# Designing a nanobody against a winged helix-turn-helix regulator

The target is a winged helix-turn-helix transcriptional regulator from a Planctomycetaceae bacterium, or possibly one domain of it.

Target sequence: MSKPTSELSDELVDDVVCYCKLLADPTRLRIMLILGFQGDLHVSGLCQQLNLNQPAVSHHLSILKNAGVIDLRREGKHNYYVFVREPFCKVIKNLIGVVSDGKNSISHDGLILKFKEC

The site is almost entirely helical. It includes an acidic stretch (D10, E11, D14, D15), a neighbouring group around C18, Y19, K21 and L22, and a patch running from I63 through N66 and A67 to the loop residue G68.

The binder is a nanobody of 124 residues. Numbering is sequential along each chain and follows no antibody scheme.

Starting binder: QVQLQESGGGLVQAGGSLRLSCAASEHNDLINYMGWFRQAPGKEREFVAAIRVSRDSTYYADSVKGRFTISRDNAKRTQYLQMSSLKPEDTAVYYCAAGLGIKGYYDEDKYAYWGQGTQVTVSS

Folding the sequences together gives this model.
Amino acid sequence: MSKPTSELSDELVDDVVCYCKLLADPTRLRIMLILGFQGDLHVSGLCQQLNLNQPAVSHHLSILKNAGVIDLRREGKHNYYVFVREPFCKVIKNLIGVVSDGKNSISHDGLILKFKEC
Amino acid sequence: QVQLQESGGGLVQAGGSLRLSCAASEHNDLINYMGWFRQAPGKEREFVAAIRVSRDSTYYADSVKGRFTISRDNAKRTQYLQMSSLKPEDTAVYYCAAGLGIKGYYDEDKYAYWGQGTQVTVSS
Repeated sequence: MSKPTSELSDELVDDVVCYCKLLADPTRLRIMLILGFQGDLHVSGLCQQLNLNQPAVSHHLSILKNAGVIDLRREGKHNYYVFVREPFCKVIKNLIGVVSDGKNSISHDGLILKFKEC
Repeated sequence: QVQLQESGGGLVQAGGSLRLSCAASEHNDLINYMGWFRQAPGKEREFVAAIRVSRDSTYYADSVKGRFTISRDNAKRTQYLQMSSLKPEDTAVYYCAAGLGIKGYYDEDKYAYWGQGTQVTVSS
């Protein structure tokens, strides 16, 4: 019987739980999906897509920025929020490492999912 | 929303001990780290110690390892910094902080809530 390593049990669980708590709010989840799939936006664009006023959206943006999962970038007079990939990729890589035997892939029923490095 | 209040600072002779306390005004389950930073006159604020809320794992700057101990009491919403074998170089304003980040416990930019600071002075 093989022993689990401390990297796989303790730190993995703590990091995944932390990331999941950040996403356990519908508005924060929608912000992350918009920035991750649609690209960088300023607060006005996020407010429009979310149909929320700026104080409500800015509250959630502050939480996400302070957690390091999004960042603020300034270009001239415009502020844009960007998705920060490293925390997400670390969580996913750790989870995949548990199921993939370290080959960056998952096989099931003749299908192979392969993951690129972040 | 979360407010942090330090206490326990003061004047102590070199070799002595102090215990700092930091009370939080309310519980916040997004907080991942509680930490202490310090700022000596004319210097930038530097990391001292942190505790990860989920497991009470502790982290220390090299300059304080073996002398300082961070702990917390979740029921009282309070964290503590026990400082022993104090040196004049430990003289600073000490700030408690609470952070939401997945990592970067040593990085002050990853901390969302800050106390006002408490002065620690170590005389030679």

At the outset, the binder's CDR1 lays L30 against target K21 and I63, and N32 against C18. CDR2 presents R52, S54 and R55 to the acidic stretch. In CDR3, L100 and A112 meet the N66 patch, while I102 rests on target D15, C18 and Y19.

All structures and effects on binding here are computed predictions, not measurements. Each round mutates the parent, meaning the best design so far, and is compared with it. Mutations are always in the binder.

## The acidic stretch and the edges of the site

Round 1. Does R55->T + G101->D make a better or a worse predicted binder?

Result: A far worse one, by prediction. In the parent, R55 in CDR2 forms salt bridges with target D10 and D14, and G101 in CDR3 only grazes C18 and A67. The variant has no reliable pose. Removing a positive charge and adding a negative one may suit this acidic site poorly, but the two effects cannot be separated.

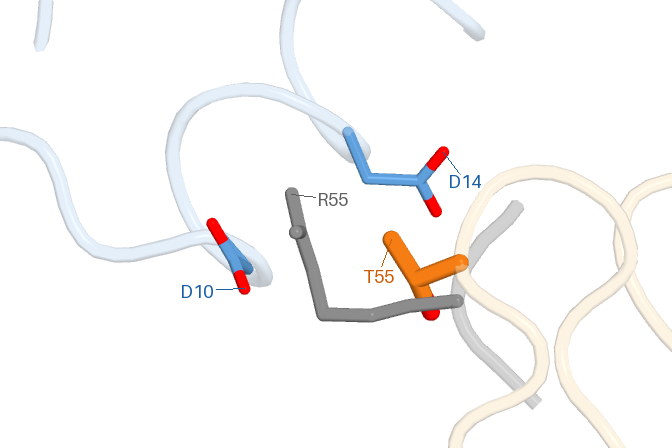
R55->T beside target D10 and D14, with the old side chain gray, the new one orange and the target's residues blue. In every panel, a dashed line is a polar contact in that particular model; only those that persist from model to model count as bonds in the text.

Round 2. In which direction does D29->N + R55->Y shift predicted affinity?

Result: Downward; affinity likely drops. In CDR1, N29 makes a backbone hydrogen bond to target K21, which D29 hardly reached. Y55 lies against D10 and D14 but cannot form arginine's salt bridges. Binder R52 trades its hydrogen bond to the D14 backbone for a salt bridge with that residue. A polar aromatic ring may be a poor substitute here, though it is not tested alone.

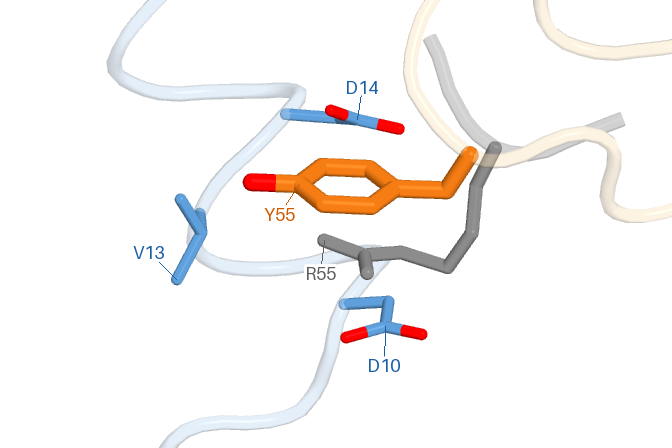
R55->Y with target D10, V13 and D14.

Round 3. Does L30->F + S54->L + G101->T lose or gain predicted affinity?

Result: Neither; the prediction is about level, and the parent stays. F30 keeps target I63 and exchanges K21 for R28. L54 replaces serine's hydrogen bond to D14 with packing on D14 and V17, while T101 only brushes N66 and A67. Binder R52 gains a salt bridge to E11 as R55 loses its bridge to D10. The gains and losses may simply cancel.

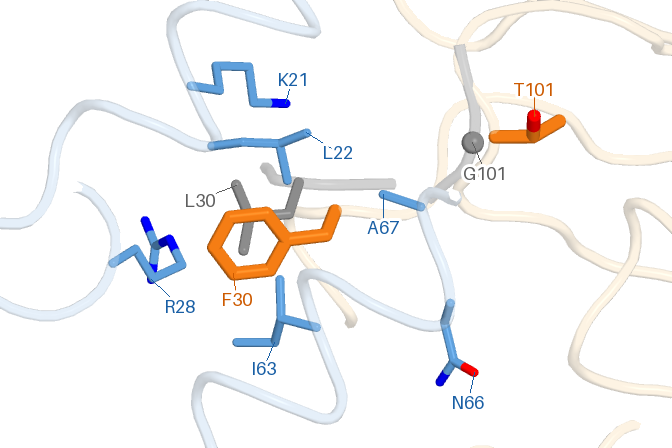
L30->F and G101->T with target K21, R28, I63, N66 and A67.

## CDR3 across the C18 and N66 surfaces

Round 4. Does R55->S + L100->Y + I102->V retain, exceed or fall short of the parent's predicted binding?

Result: It is predicted to fall short. The mutations remove R55's salt bridges, put a rigid ring where L100 meets target I63, N66 and A67, and shorten I102 over C18 and Y19. Valine may cover that surface less fully, but no dependable pose emerges to show which change matters.

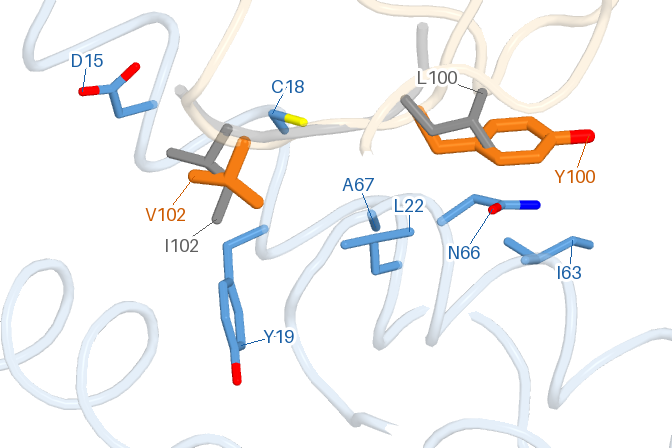
I102->V and L100->Y with target C18, Y19, I63, N66 and A67.

Round 5. If we make L100->M + G101->Y, do we lose predicted affinity?

Result: No, we are predicted to gain it, and this variant becomes the parent. M100 keeps leucine's contacts with target N66 and A67 but gives up I63. Y101 lies across N66, A67 and G68, where glycine offered almost nothing, and binder S54 adds packing on D14. Alanine and glycine leave backbone exposed, which a flat ring can plausibly cover. The credit nevertheless belongs to the pair.

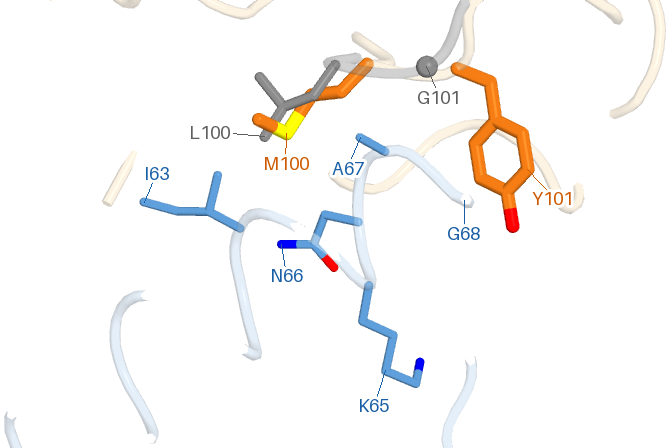
L100->M and G101->Y with target I63, N66, A67 and G68.

Round 6. True or false: would L30->F + Y101->G + I102->V outperform the parent in predicted binding?

Result: False; it is predicted to underperform badly, and it has no settled pose. L30 had rested on target K21, Y101 on N66 through G68, and I102 on D15, C18 and Y19. Since F30 appears in the level result of round 3, the likelier cause is the packing stripped from CDR3.

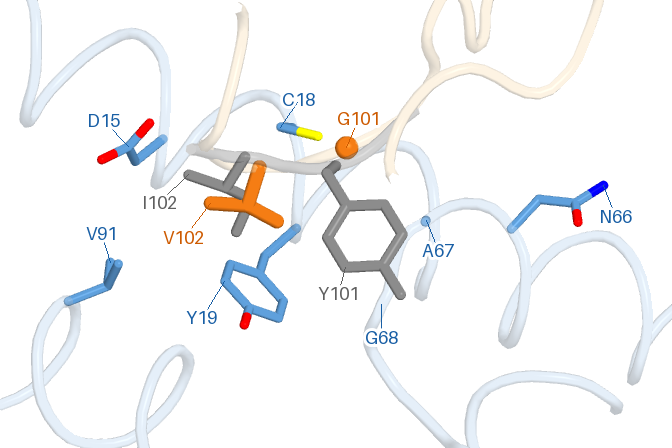
I102->V and Y101->G with target C18, Y19, N66, A67 and G68.

Round 7. Is Y101->G + I102->R + K103->G expected to give a better or a worse binder?

Result: A much worse one is expected. The ring over target A67 disappears, and a charged side chain replaces the hydrophobic contact with C18 and Y19. Binder K103, which sat near the like charge of K90 in the starting design, bridges to E11 and D15 in this parent, and glycine cannot. With so much changed, the variant cannot be placed reliably.

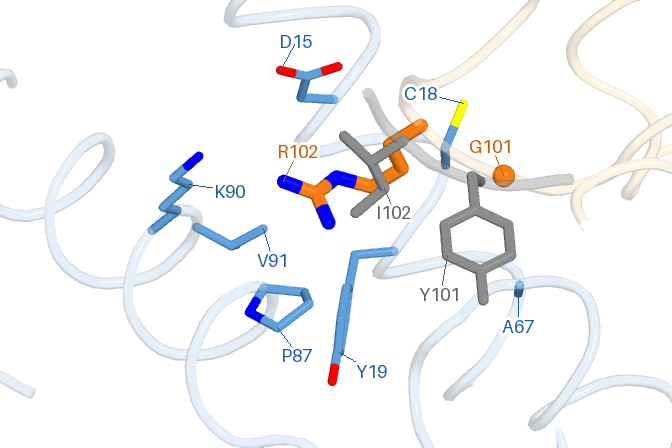
I102->R and Y101->G with target D15, C18, Y19 and A67.

## Where CDR2 and CDR3 share the acidic helix

Round 8. Which way does R52->W + Y101->H move predicted affinity?

Result: Sharply downward in the prediction. Binder R52 packs on target D14, hydrogen-bonds to its backbone and forms a salt bridge with D15. Tryptophan is bulky and uncharged, while histidine offers a smaller, more polar ring to the N66 patch. Either could explain why no convincing pose is found.

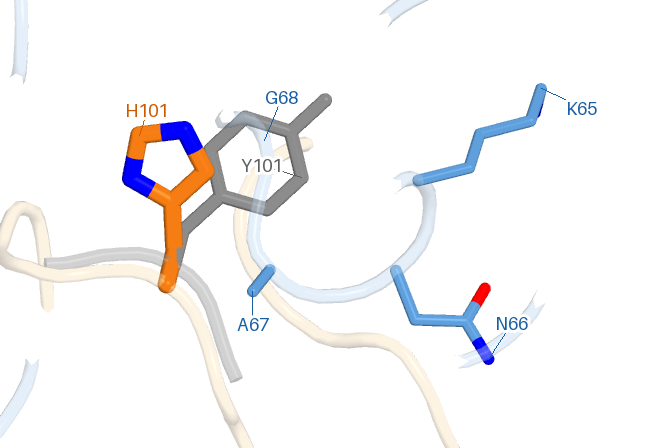
Y101->H with target K65, N66, A67 and G68.

Round 9. Relative to the parent, does S54->A + K103->I lose or gain modelled affinity?

Result: It loses a great deal in the model, and its placement is uncertain. Alanine lacks the hydroxyl that bonds to target D14, and isoleucine cannot pair with E11 and D15. Round 3 gives up the same hydroxyl without a net loss, so the lysine is the stronger suspect.

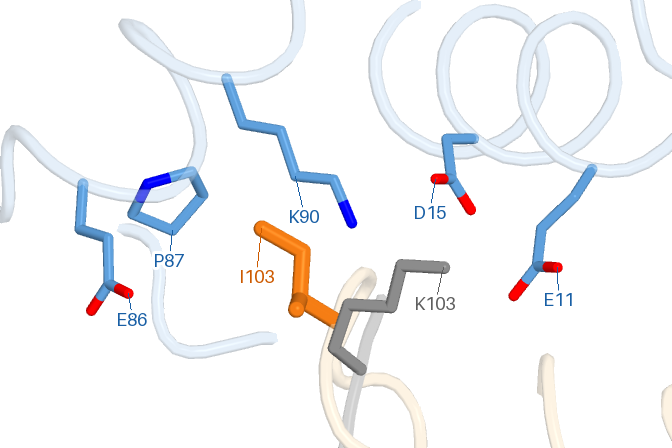
K103->I with target E11, D15 and K90.

Round 10. Does R52->D + R55->K match, exceed or fall short of the parent's computed binding?

Result: It falls far short in the computation, with no trustworthy pose. In this parent R55 packs on target D10 and bridges to D14, and lysine at least preserves its charge. D52, however, puts an acid where arginine met D14 and D15. Repulsion is a natural inference.

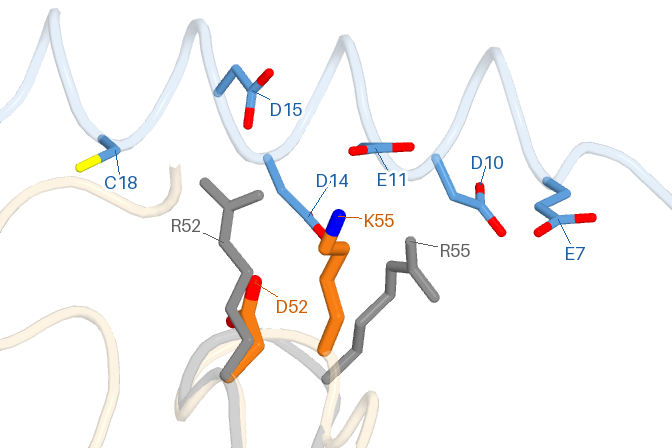
R52->D and R55->K, with the variant laid onto the parent's pose, near target D10, E11, D14 and D15.

Round 11. Does making N32->S + S54->F + R55->T cost us predicted affinity?

Result: Yes, predicted affinity falls steeply. Serine shortens the CDR1 side chain resting on target C18. F54 and T55 remove both a hydrogen bond and a salt bridge to D14, and the phenyl ring may also crowd the helix. The variant's pose is too uncertain to test these ideas.

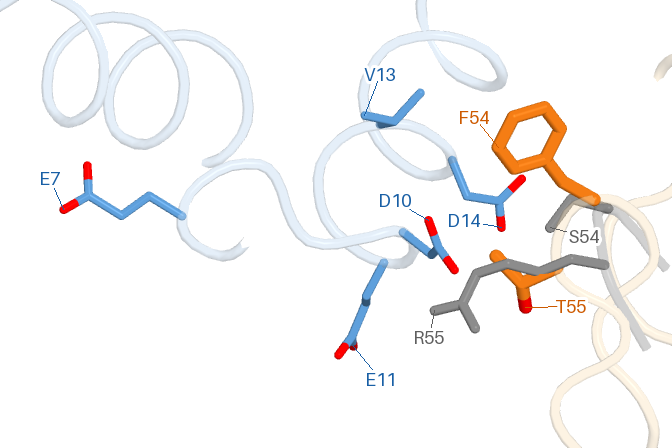
R55->T and S54->F with target D10, E11, V13 and D14.

Round 12. True or false: is Y101->P + K103->N + D109->E predicted to outperform the parent?

Result: False; it is predicted to do far worse, without a clear pose. Proline removes the ring from target N66 through G68 and constrains the loop's backbone. Asparagine lacks the charge that pairs with E11 and D15. Binder D109, also in CDR3, has no steady target contact, so the other two mutations seem likelier causes.

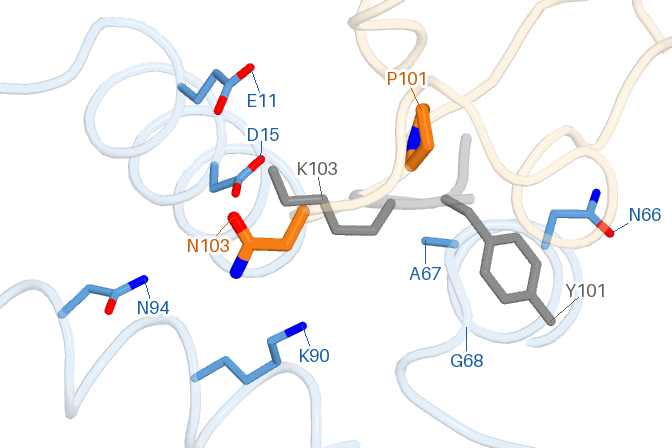
K103->N and Y101->P with target E11, D15, N66, A67 and G68.

Round 13. Does R55->Q + Y101->L + I102->W yield a better or a worse binder in the model?

Result: A far worse modelled binder, and the pose shifts. L101 moves off the N66 patch onto target D15 and C18. W102 leaves C18 and Y19, packs on and hydrogen-bonds to E11, and makes a backbone hydrogen bond with D15. Q55 scarcely reaches D10 and D14. Binder R52 gains a bridge to D14 but loses its D15 bridge and its bond to the D14 backbone, while S54 loses its packing. The new bonds apparently do not repay the displacement of CDR3.

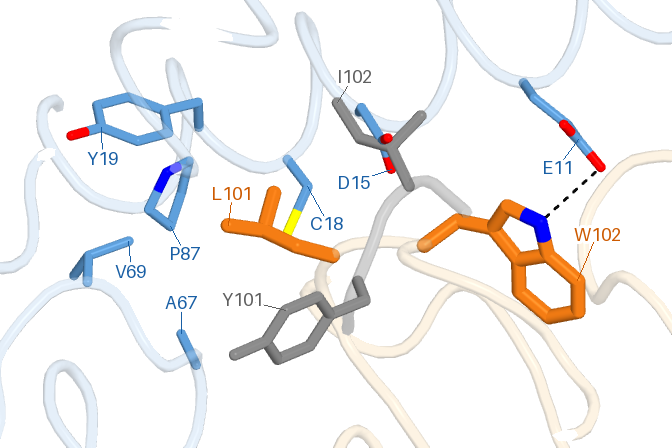
Y101->L and I102->W, with the old binder laid onto the new pose, near target E11, D15, C18, Y19 and A67.

## Contacts around D14, C18 and N66

Round 14. In which direction does S54->N + A112->L push predicted affinity?

Result: Downward; a large drop is likely. Both mutations enlarge small residues already touching the target: S54 at D14, and A112 at N66. Leucine fits at position 54 in round 3, so size alone is a better explanation at 112. No firm pose is available to confirm crowding.

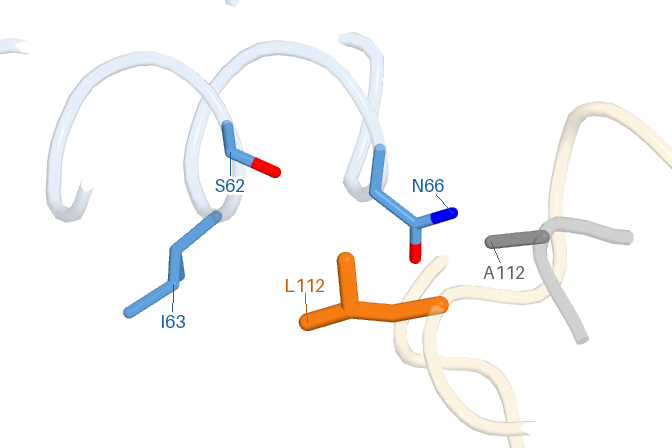
A112->L with target S62, I63 and N66.

Round 15. Does D29->S + S54->R lose or gain computed affinity?

Result: It loses heavily by computation, and no well-defined pose remains. Binder D29 only skims target K21, while S54 hydrogen-bonds to D14. Arginine might seem suited to that acid, but it would sit between binder R52 and R55 and near target K21. Like charges could interfere, although the known contacts do not settle the cause.

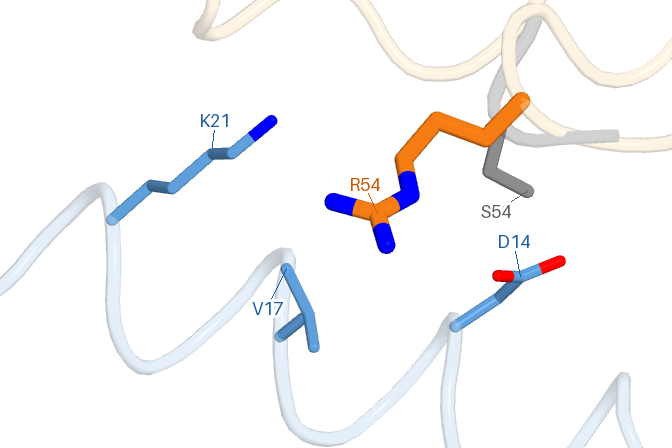
S54->R with target D14, V17 and K21.

Round 16. Does N32->V + R55->I + S57->T retain, exceed or fall short of the parent's predicted binding?

Result: It is predicted to exceed it, and all three mutations are kept. V32 rests on target C18 as asparagine did, offering a nonpolar surface that plausibly suits cysteine better. I55 gives up the D10 contact and D14 salt bridge, and packs on E11 and D14. Binder R52 now bridges to D14 in place of its backbone hydrogen bond, M100 picks up I63, and S54 loses its packing on D14. Position 57 in CDR2 has no steady contact before or after. Position 55 therefore need not be charged in this combination, though no single mutation can claim the gain.

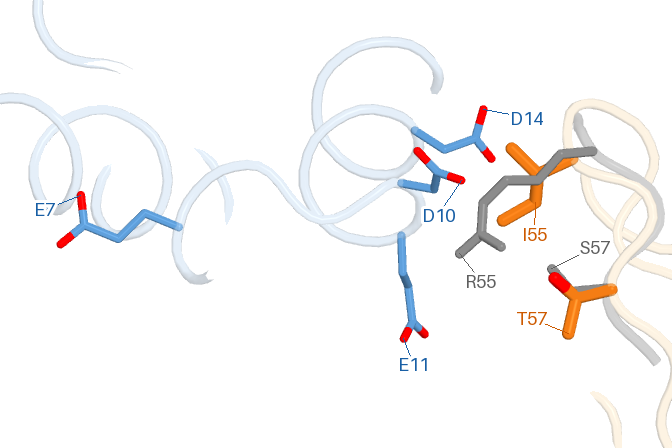
R55->I and S57->T with target D10, E11 and D14.

## What the target wants from a binder

The best design comes from round 16 and carries N32->V + R55->I + S57->T + L100->M + G101->Y. It is predicted to bind far better than the start, with moderate confidence in the modelled interface.

Final binder: QVQLQESGGGLVQAGGSLRLSCAASEHNDLIVYMGWFRQAPGKEREFVAAIRVSIDTTYYADSVKGRFTISRDNAKRTQYLQMSSLKPEDTAVYYCAAGMYIKGYYDEDKYAYWGQGTQVTVSS

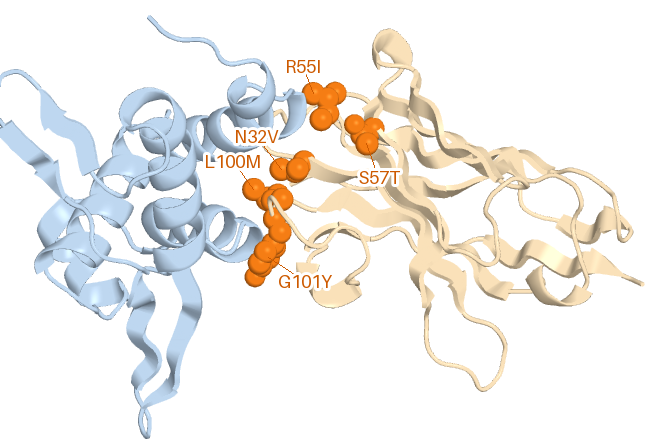
The whole final complex, with the target pale blue, the binder pale orange and the side chains that differ from the start as orange spheres.

At the acidic helix, the predictions favor well-placed positive charges: binder R52 against target D14 and D15, and K103 against E11 and D15. Every variant replacing either fares far worse, although always alongside other mutations. Binder S54 supplies a hydrogen bond to D14, and position 55 can serve by packing, as isoleucine does.

Elsewhere they favor hydrophobic and aromatic coverage. Binder V32 and I102 rest on target C18, with I102 also reaching Y19, and L30 lies on K21 and L22. M100 covers I63, N66 and A67, Y101 extends across to G68, and the small A112 sits against N66.

The predictions argue against an acid at binder position 52, losing the charge at 103, giving up the tyrosine at 101, or replacing the isoleucine at 102. They also suggest caution with extra bulk at 112 and with arginine or phenylalanine at 54. Because every round combines mutations, these preferences are inferences from the overall pattern.